A tryptophan sits on a loop of the bacterial ribonuclease VapC, next door to an aspartate. That pair, along with a second loop and two helical stretches, made up the site where a nanobody was put through a series of mutations. Every structure and binding effect described here was computed, and however plausible, none was measured.

The target: MTRYLCDTNCLIASVCDWHEHHARTHAEVQRRNRAGQQLVLATHSLAEIYAVLTRLPPPRRMRGQDALTLIEGNWSDTPATHLTARETWDALRSAQLRNVRGGQMYDALIATAALKARSSAILTWNHRNFEPFAGDIRIESPP

The starting nanobody: DVQLVESGGGLVQPGGSLRLSCAASESIFSFNDMAWYRQGPGEQRELVAVIFSRGKIKYADSVKGRFTISRDNAKNMVYLLMSNLRPEDTAVYYCNRLAQEPWGQGTQVTVSS

Modelled complex:
Amino acid sequence: MTRYLCDTNCLIASVCDWHEHHARTHAEVQRRNRAGQQLVLATHSLAEIYAVLTRLPPPRRMRGQDALTLIEGNWSDTPATHLTARETWDALRSAQLRNVRGGQMYDALIATAALKARSSAILTWNHRNFEPFAGDIRIESPP
Amino acid sequence: DVQLVESGGGLVQPGGSLRLSCAASESIFSFNDMAWYRQGPGEQRELVAVIFSRGKIKYADSVKGRFTISRDNAKNMVYLLMSNLRPEDTAVYYCNRLAQEPWGQGTQVTVSS
């Protein structure tokens, strides 16, 4: 089964119709599902989605219960790749050697999760953010 | 943009049933999570039921076993079948895309002898 990992922004876009890329992202995830591809996610993306949704400006800000309901309903049965403490330390050391800075560290962790999950691709709207980290994993964007 | 219109509310006796309807001006249900919320007098809006775009359903504990959410994509409709109604179910009921503005006018459900 072909596996692909969505980054946090793509996960949000796929379920939030206020997102400028919602329709295209939702359609692409549906297309991949119909093609028998398995969506996987990094476990920390679940926490990031909750943080984003509960801190949006009004009127889009979600109550915690609504954010959790959305996350559970969409991804509680989706394979999630957890990085162990050792794997996280290894990712930090690799990031330091590559001069990773600021928010790029979270992209590096997403790519690390994708490699651990043996994903064929990362689906993202920020294609260039992942190119340095992906190895043999394809970096793809919804059409 | 998309308009969501709730209907089907009314006055009903305890133990009775009602079916609420939510009509959309456009075909949006196949790619949106749809929810029913309710707001009682002086209360905050609370989630009652959700039907996710992929078909999974979730209910608030207070209505499990009594309410059923469903949808009919061909008719652009979402429904809430309410059974064994109780006075505490009295509220204005809203249909909404999960966690998204704007809210409609809602439909009043009153459960009283």
């Amino acid at each position: 089964m072909t596996r692909y990992l969505c980054d946090t922004n793509c996960l949000i876009a796929s379920v939030c119709d206020w997102h400028e890329h919602h329709a295209r992202t939702h359609a692409e995830v549906q297309r991949r599902n119909r093609a028998g591809q398995q969506l996987v996610l990094a476990t920390h993306s679940l926490a990031e989605i909750y943080a984003v949704l509960t801190r949006l400006p009004p009127p889009r800000r979600m109550r915690g219960q609504d954010a959790l309901t959305l996350i559970e309903g969409n991804w509680s049965d989706t394979p999630a790749t957890h990085l162990t403490a050792r794997e996280t330390w290894d990712a930090l050391r690799s990031a330091q050697l590559r001069n990773v800075r600021g928010g790029q560290m979270y992209d590096a962790l997403i790519a690390t999760a994708a490699l651990k999950a043996r994903s064929s691709a990362i689906l993202t709207w920020n294609h260039r953010n992942f190119e340095p980290f992906a190895g043999d994993i394809r970096i793809e964007s919804p059409p | 943009d998309v308009q969501l219109v709730e209907s089907g509310g009314g006055l009903v006796q305890p133990g009775g049933s009602l079916r609420l309807s939510c009509a959309a001006s456009e075909s949006i249900f196949s790619f949106n999570d749809m929810a029913w919320y309710r707001q009682g007098p002086g209360e905050q809006r609370e989630l009652v039921a959700v039907i996710f775009s992929r078909g999974k359903i979730k209910y608030a504990d207070s209505v499990k076993g009594r309410f059923t959410i469903s949808r009919d994509n061909a008719k652009n409709m979402v429904y809430l079948l309410m059974s064994n109604l109780r006075p505490e179910d009295t509220a204005v009921y809203y249909c909404n895309r999960l966690a998204q503005e704007p809210w409609g006018q809602g439909t009043q459900v009153t459960v009283s002898s």

Residues are numbered sequentially along each chain, without an antibody numbering scheme. In the starting model, the binder's CDR3 reached the target's D17 and W18, its CDR1 met H22 and H26, and its CDR2 and framework lay along the helix carrying D66, T69, L70, E72, G73 and N74. This design was the first lead.

The first trial was F31G, in CDR1. The binder's F31 rested against the target's H26 and made a backbone hydrogen bond to H22. Compared with the current lead, the variant showed a large loss of predicted affinity. It could not be placed on the target with confidence. Glycine has no side chain and frees the backbone, so it may have loosened the loop that presented the hydrogen bond.

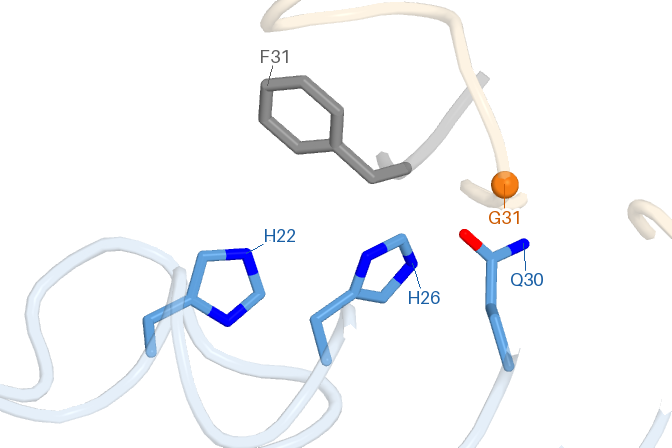
F31G near the target's H22, H26 and Q30, with the old side chain in gray, the new one in orange and target residues in blue. Only one of the repeated predictions is pictured each time, with dashes for its possible hydrogen bonds; the description keeps to bonds found in a majority of the models.

Next came R54K, in CDR2, where the arginine donated a hydrogen bond to the backbone of the target's N74. The computed verdict was reduced binding. Lysine kept both the charge and that bond, so the contacts did not explain the drop.

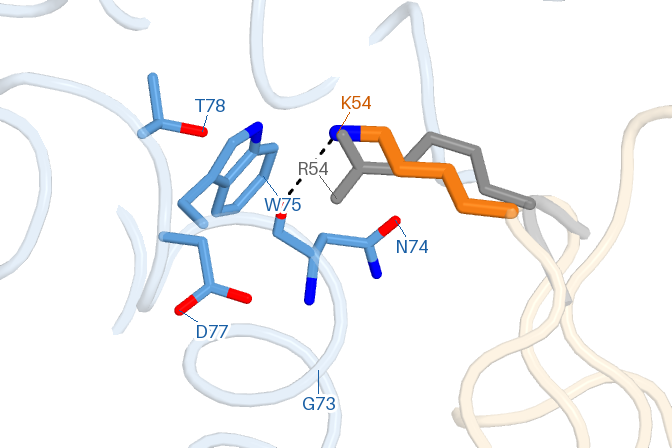
R54K beside the target's G73, N74 and W75.

R54F replaced the same arginine, and its bond to N74, with an aromatic ring. The predicted affinity of this variant came out ahead of the current lead. The phenylalanine lay against a different part of the target, H26, V29 and Q30. Covering that patch probably made up for the missing bond, and for another lost between the binder's Q100 and the backbone of the target's D17. R54F was carried forward.

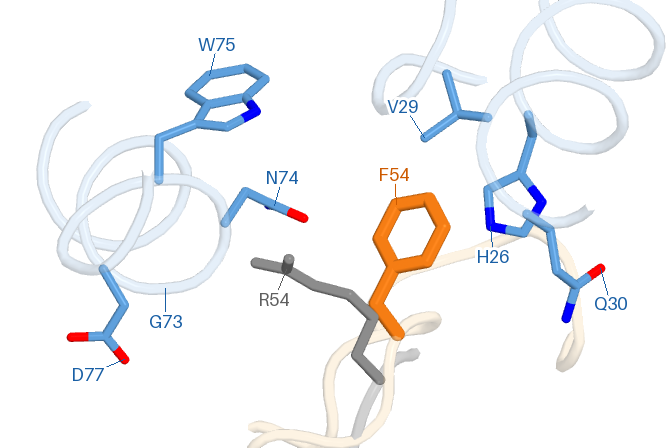
R54F with the target's H26, V29, Q30 and N74.

The following trial was N32K, at a CDR1 asparagine that nestled against the target's D17. The mutation sharply weakened modelled affinity, and no reliable complex emerged. A lysine beside an aspartate looks attractive on paper, but the binder's R97 already formed a salt bridge with D17. A second long, positive side chain may have crowded it.

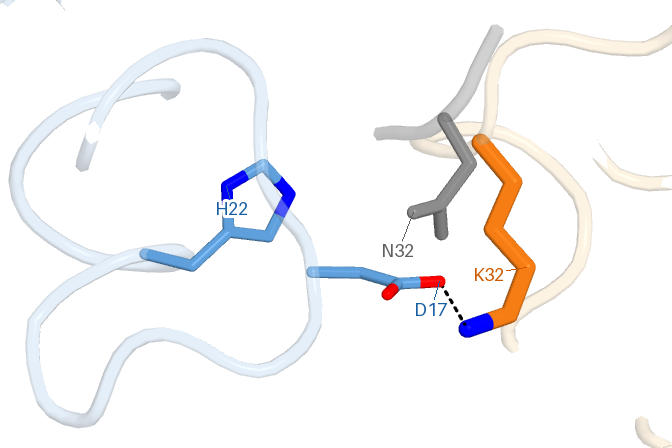
N32K near the target's D17 and H22.

One position along, D33F changed an aspartate that was hydrogen-bonded to the target's N74. In terms of predicted binding, this was a step backward. The ring found hydrophobic company in the target's V15 and L70, but the N74 bond went. So did contacts from the binder's Y37 to D66, S53 to H26 and E101 to P59. Such scattered losses suggest that the bulky ring nudged the whole binder out of position.

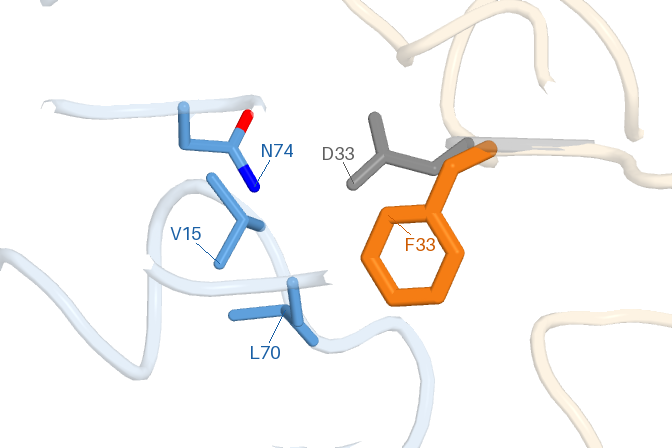
D33F among the target's V15, L70 and N74.

F54N and K58R were then tried together. The binder's F54 covered the target's H26, V29 and Q30, while K58 formed a salt bridge with E72. With both mutations, the binder was expected to rank about level with the current lead. Arginine preserved the salt bridge, and asparagine traded the ring's contacts for a hydrogen bond to the backbone of the target's G73. That may have been an even exchange, though the two mutations could also have offset each other. Neither was kept.

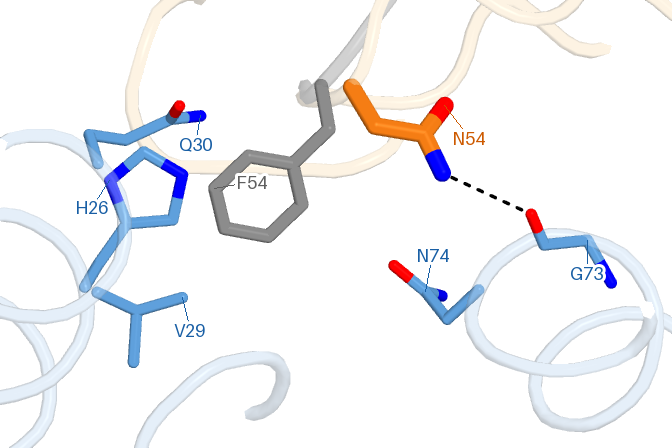
F54N with the target's H26, V29, Q30, G73 and N74.

Another trial combined N32K and D33F, replacing the binder residues that touched the target's D17 and N74. Relative to the current lead, the double mutant showed a steep fall in computed affinity. Its position on the target was uncertain, as with N32K alone. There was no sign that either larger side chain compensated for the other.

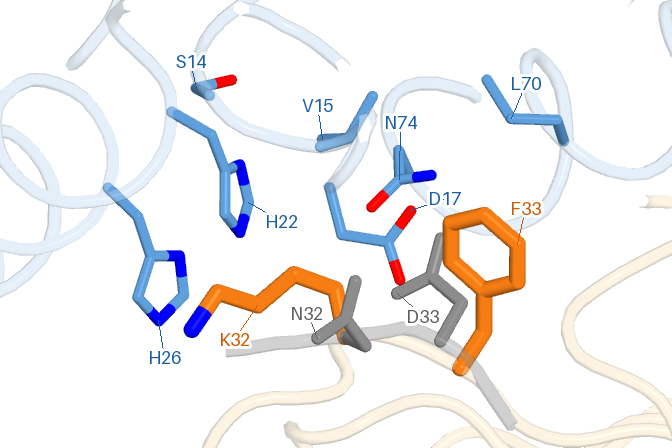
N32K and D33F near the target's V15, D17, L70 and N74.

In CDR3, A99V enlarged an alanine that sat against the target's D66. The predicted verdict was weaker binding. Valine touched the target's M62 instead, and the binder's Y37 lost its hold on D66, hydrogen bond included. The branched side chain was probably too big to sit where alanine had, and disturbed the framework contact nearby.

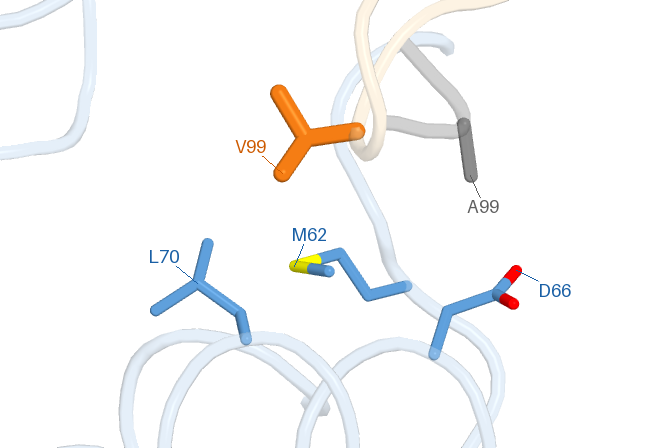
A99V beside the target's M62, D66 and L70.

F52W arrived together with R97T. The binder's F52 lay over the target's T69 and G73, and R97 leaned on D17 and paired with its charge. This variant's modelled affinity came out far behind, with no trustworthy binding arrangement. Tryptophan may have been too large for a close fit against the helix, and threonine could not replace the salt bridge. Since they came together, the blame could not be assigned to either.

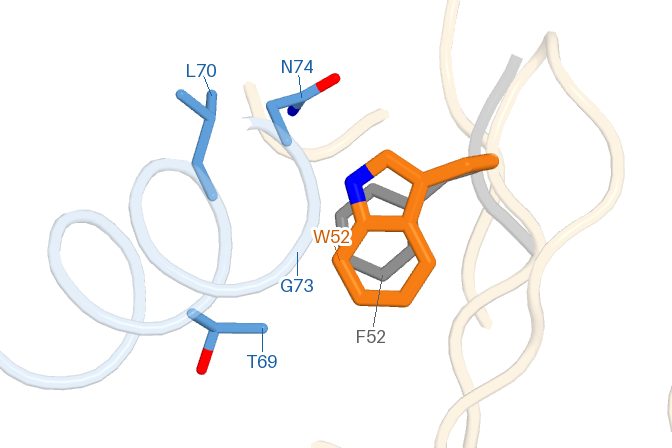
F52W by the target's T69, L70, G73 and N74, with the variant laid onto the earlier design's pose.

Then came L98M, at a CDR3 leucine that touched the target's L70. The mutation improved predicted affinity. Methionine retained L70 and also reached D66 and T69, while the binder's N32 gained a hydrogen bond to the target's D17. A flexible, unbranched side chain likely followed the helix surface better than leucine could. L98M joined R54F in the current lead.

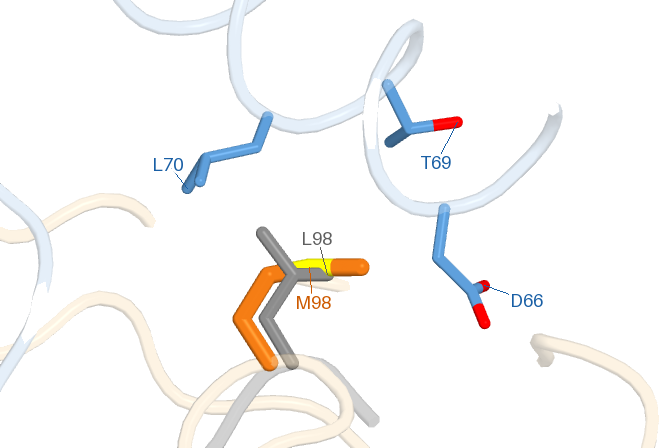
L98M against the target's D66, T69 and L70.

K58R and A99V were paired next. In the current lead, the binder's K58 only grazed the target's T69 and E72, and A99 still sat against D66. For computed binding, the pair was a long step backward. Arginine made a salt bridge with E72, but valine left D66 and merely brushed the target's P59, R60 and R61. The binder's L47 gained contact with T69, and its K56 lost contact with G73. Valine was the likelier culprit, having already hurt on its own, although the contacts did not account for the size of this loss.

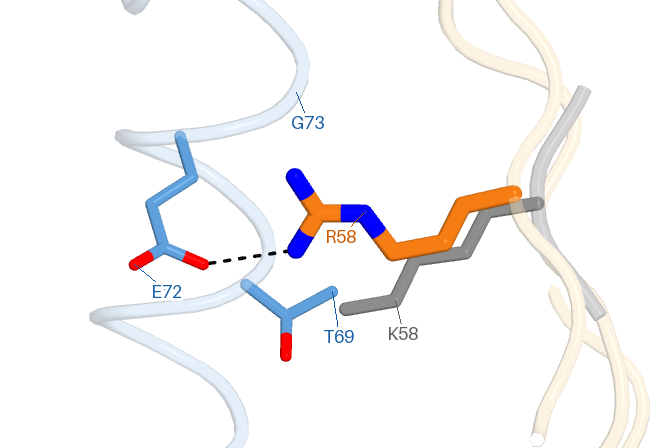
K58R near the target's T69, E72 and G73.

F31T and F54N replaced two phenylalanines at once. The binder's F31 touched the target's H26 and bonded through its backbone to H22, while F54 now lay against H26 and Q30. With these mutations, the binder was predicted to rank above the current lead. Threonine kept the backbone bond and fitted against both histidines, and asparagine again bonded to the backbone of the target's G73. Here too, the binder's L47 gained T69 and K56 lost G73. Smaller polar side chains may have settled more easily around H26 than two rings, but neither mutation could claim the gain alone. Both were carried forward.

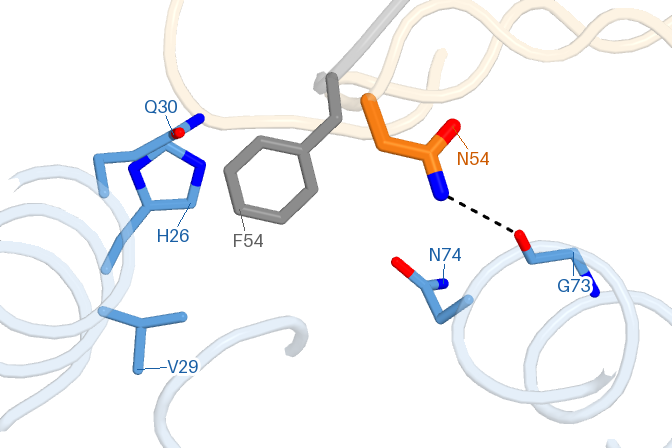
F54N with the target's H26, Q30, G73 and N74.

T31A trimmed that threonine, which touched the target's H22 and H26. Against the current lead, the variant showed essentially no change in predicted affinity. Alanine gave up the snug fit against H22 but kept the backbone bond to it and the contact with H26. Given how glycine had fared, the position seemed to need a steady backbone and at least a small side chain, with bulk optional. Threonine stayed.

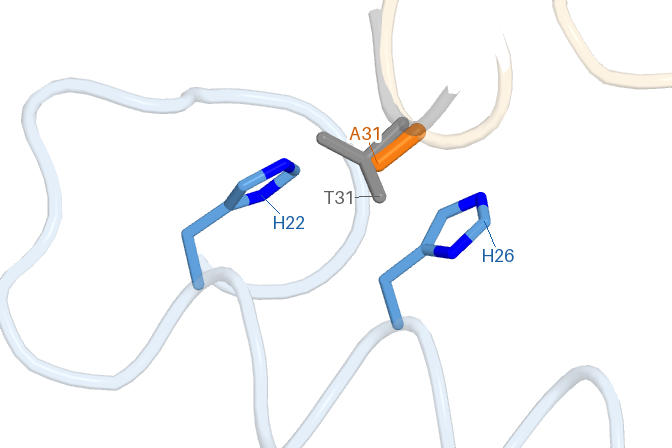
T31A beside the target's H22 and H26.

V50L and A99L enlarged two binder residues, a valine that just skimmed the target's T69 and the alanine against D66. The modelled verdict was greatly reduced binding, and the complex could not be predicted with confidence. Crowding at position 99 would fit the valine results, though leucine at position 50 may also have contributed.

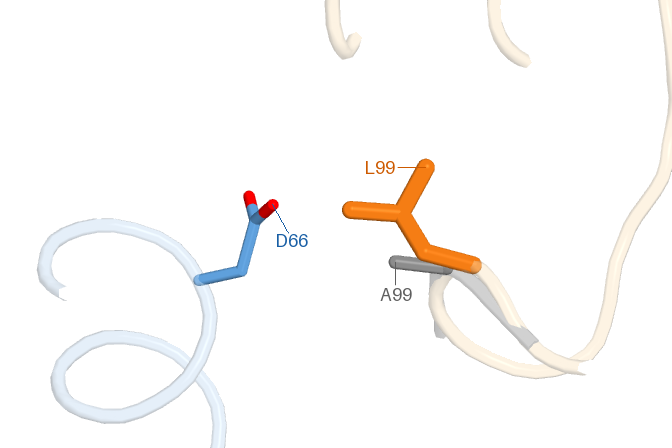
A99L next to the target's D66.

V50E was also tried with K56S. The binder's V50 had only a glancing contact with the target's T69, whereas K56 hydrogen-bonded to S76 and formed a salt bridge with D77. The variant's predicted affinity came out well behind, again without a dependable placement. Adding a negative charge and removing a positive one plausibly suited this acidic stretch poorly, with the target's E72 and D77 nearby, but the two effects were not separated.

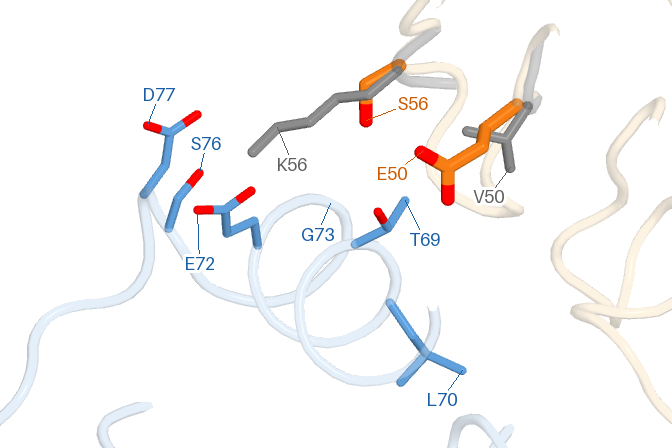
V50E and K56S near the target's T69, E72, S76 and D77, with the variant laid onto the earlier design's pose.

The best design overall carried F31T, R54N and L98M. It had a confidently modelled interface and was predicted to bind far better than the starting nanobody.

Its sequence: DVQLVESGGGLVQPGGSLRLSCAASESIFSTNDMAWYRQGPGEQRELVAVIFSNGKIKYADSVKGRFTISRDNAKNMVYLLMSNLRPEDTAVYYCNRMAQEPWGQGTQVTVSS

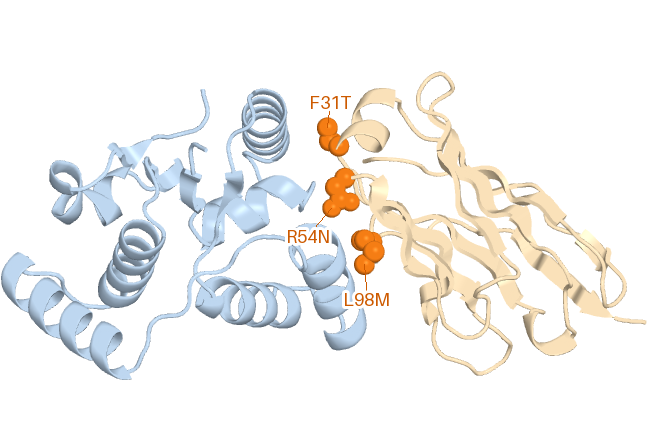
The final complex, with the target in pale blue, the binder in pale orange and the side chains that differ from the start as orange spheres.

For this target, the predictions favored a binder that answered the acidic residues and fitted closely along the helix. The binder's R97, K58 and K56 paired with the target's D17, E72 and D77, though none was tested alone by removing its charge. Compact polar residues suited binder positions 32 and 33, bonding to D17 and N74. Along the target's helix, flexible M98 spread over D66, T69 and L70, F52 covered T69 and G73, and a small A99 appeared to leave room for Y37 to bond to D66.

Binder position 31 did comparably well with threonine or alanine, each keeping the backbone bond to the target's H22. Position 54 accepted either a ring against H26 or an asparagine bonded to the backbone of G73. The predictions argued against glycine at 31, lysine at 32 or 54, an aromatic ring at 33 and added bulk at 99. More tentatively, they also disfavored making the binder more negative opposite the target's acidic side chains.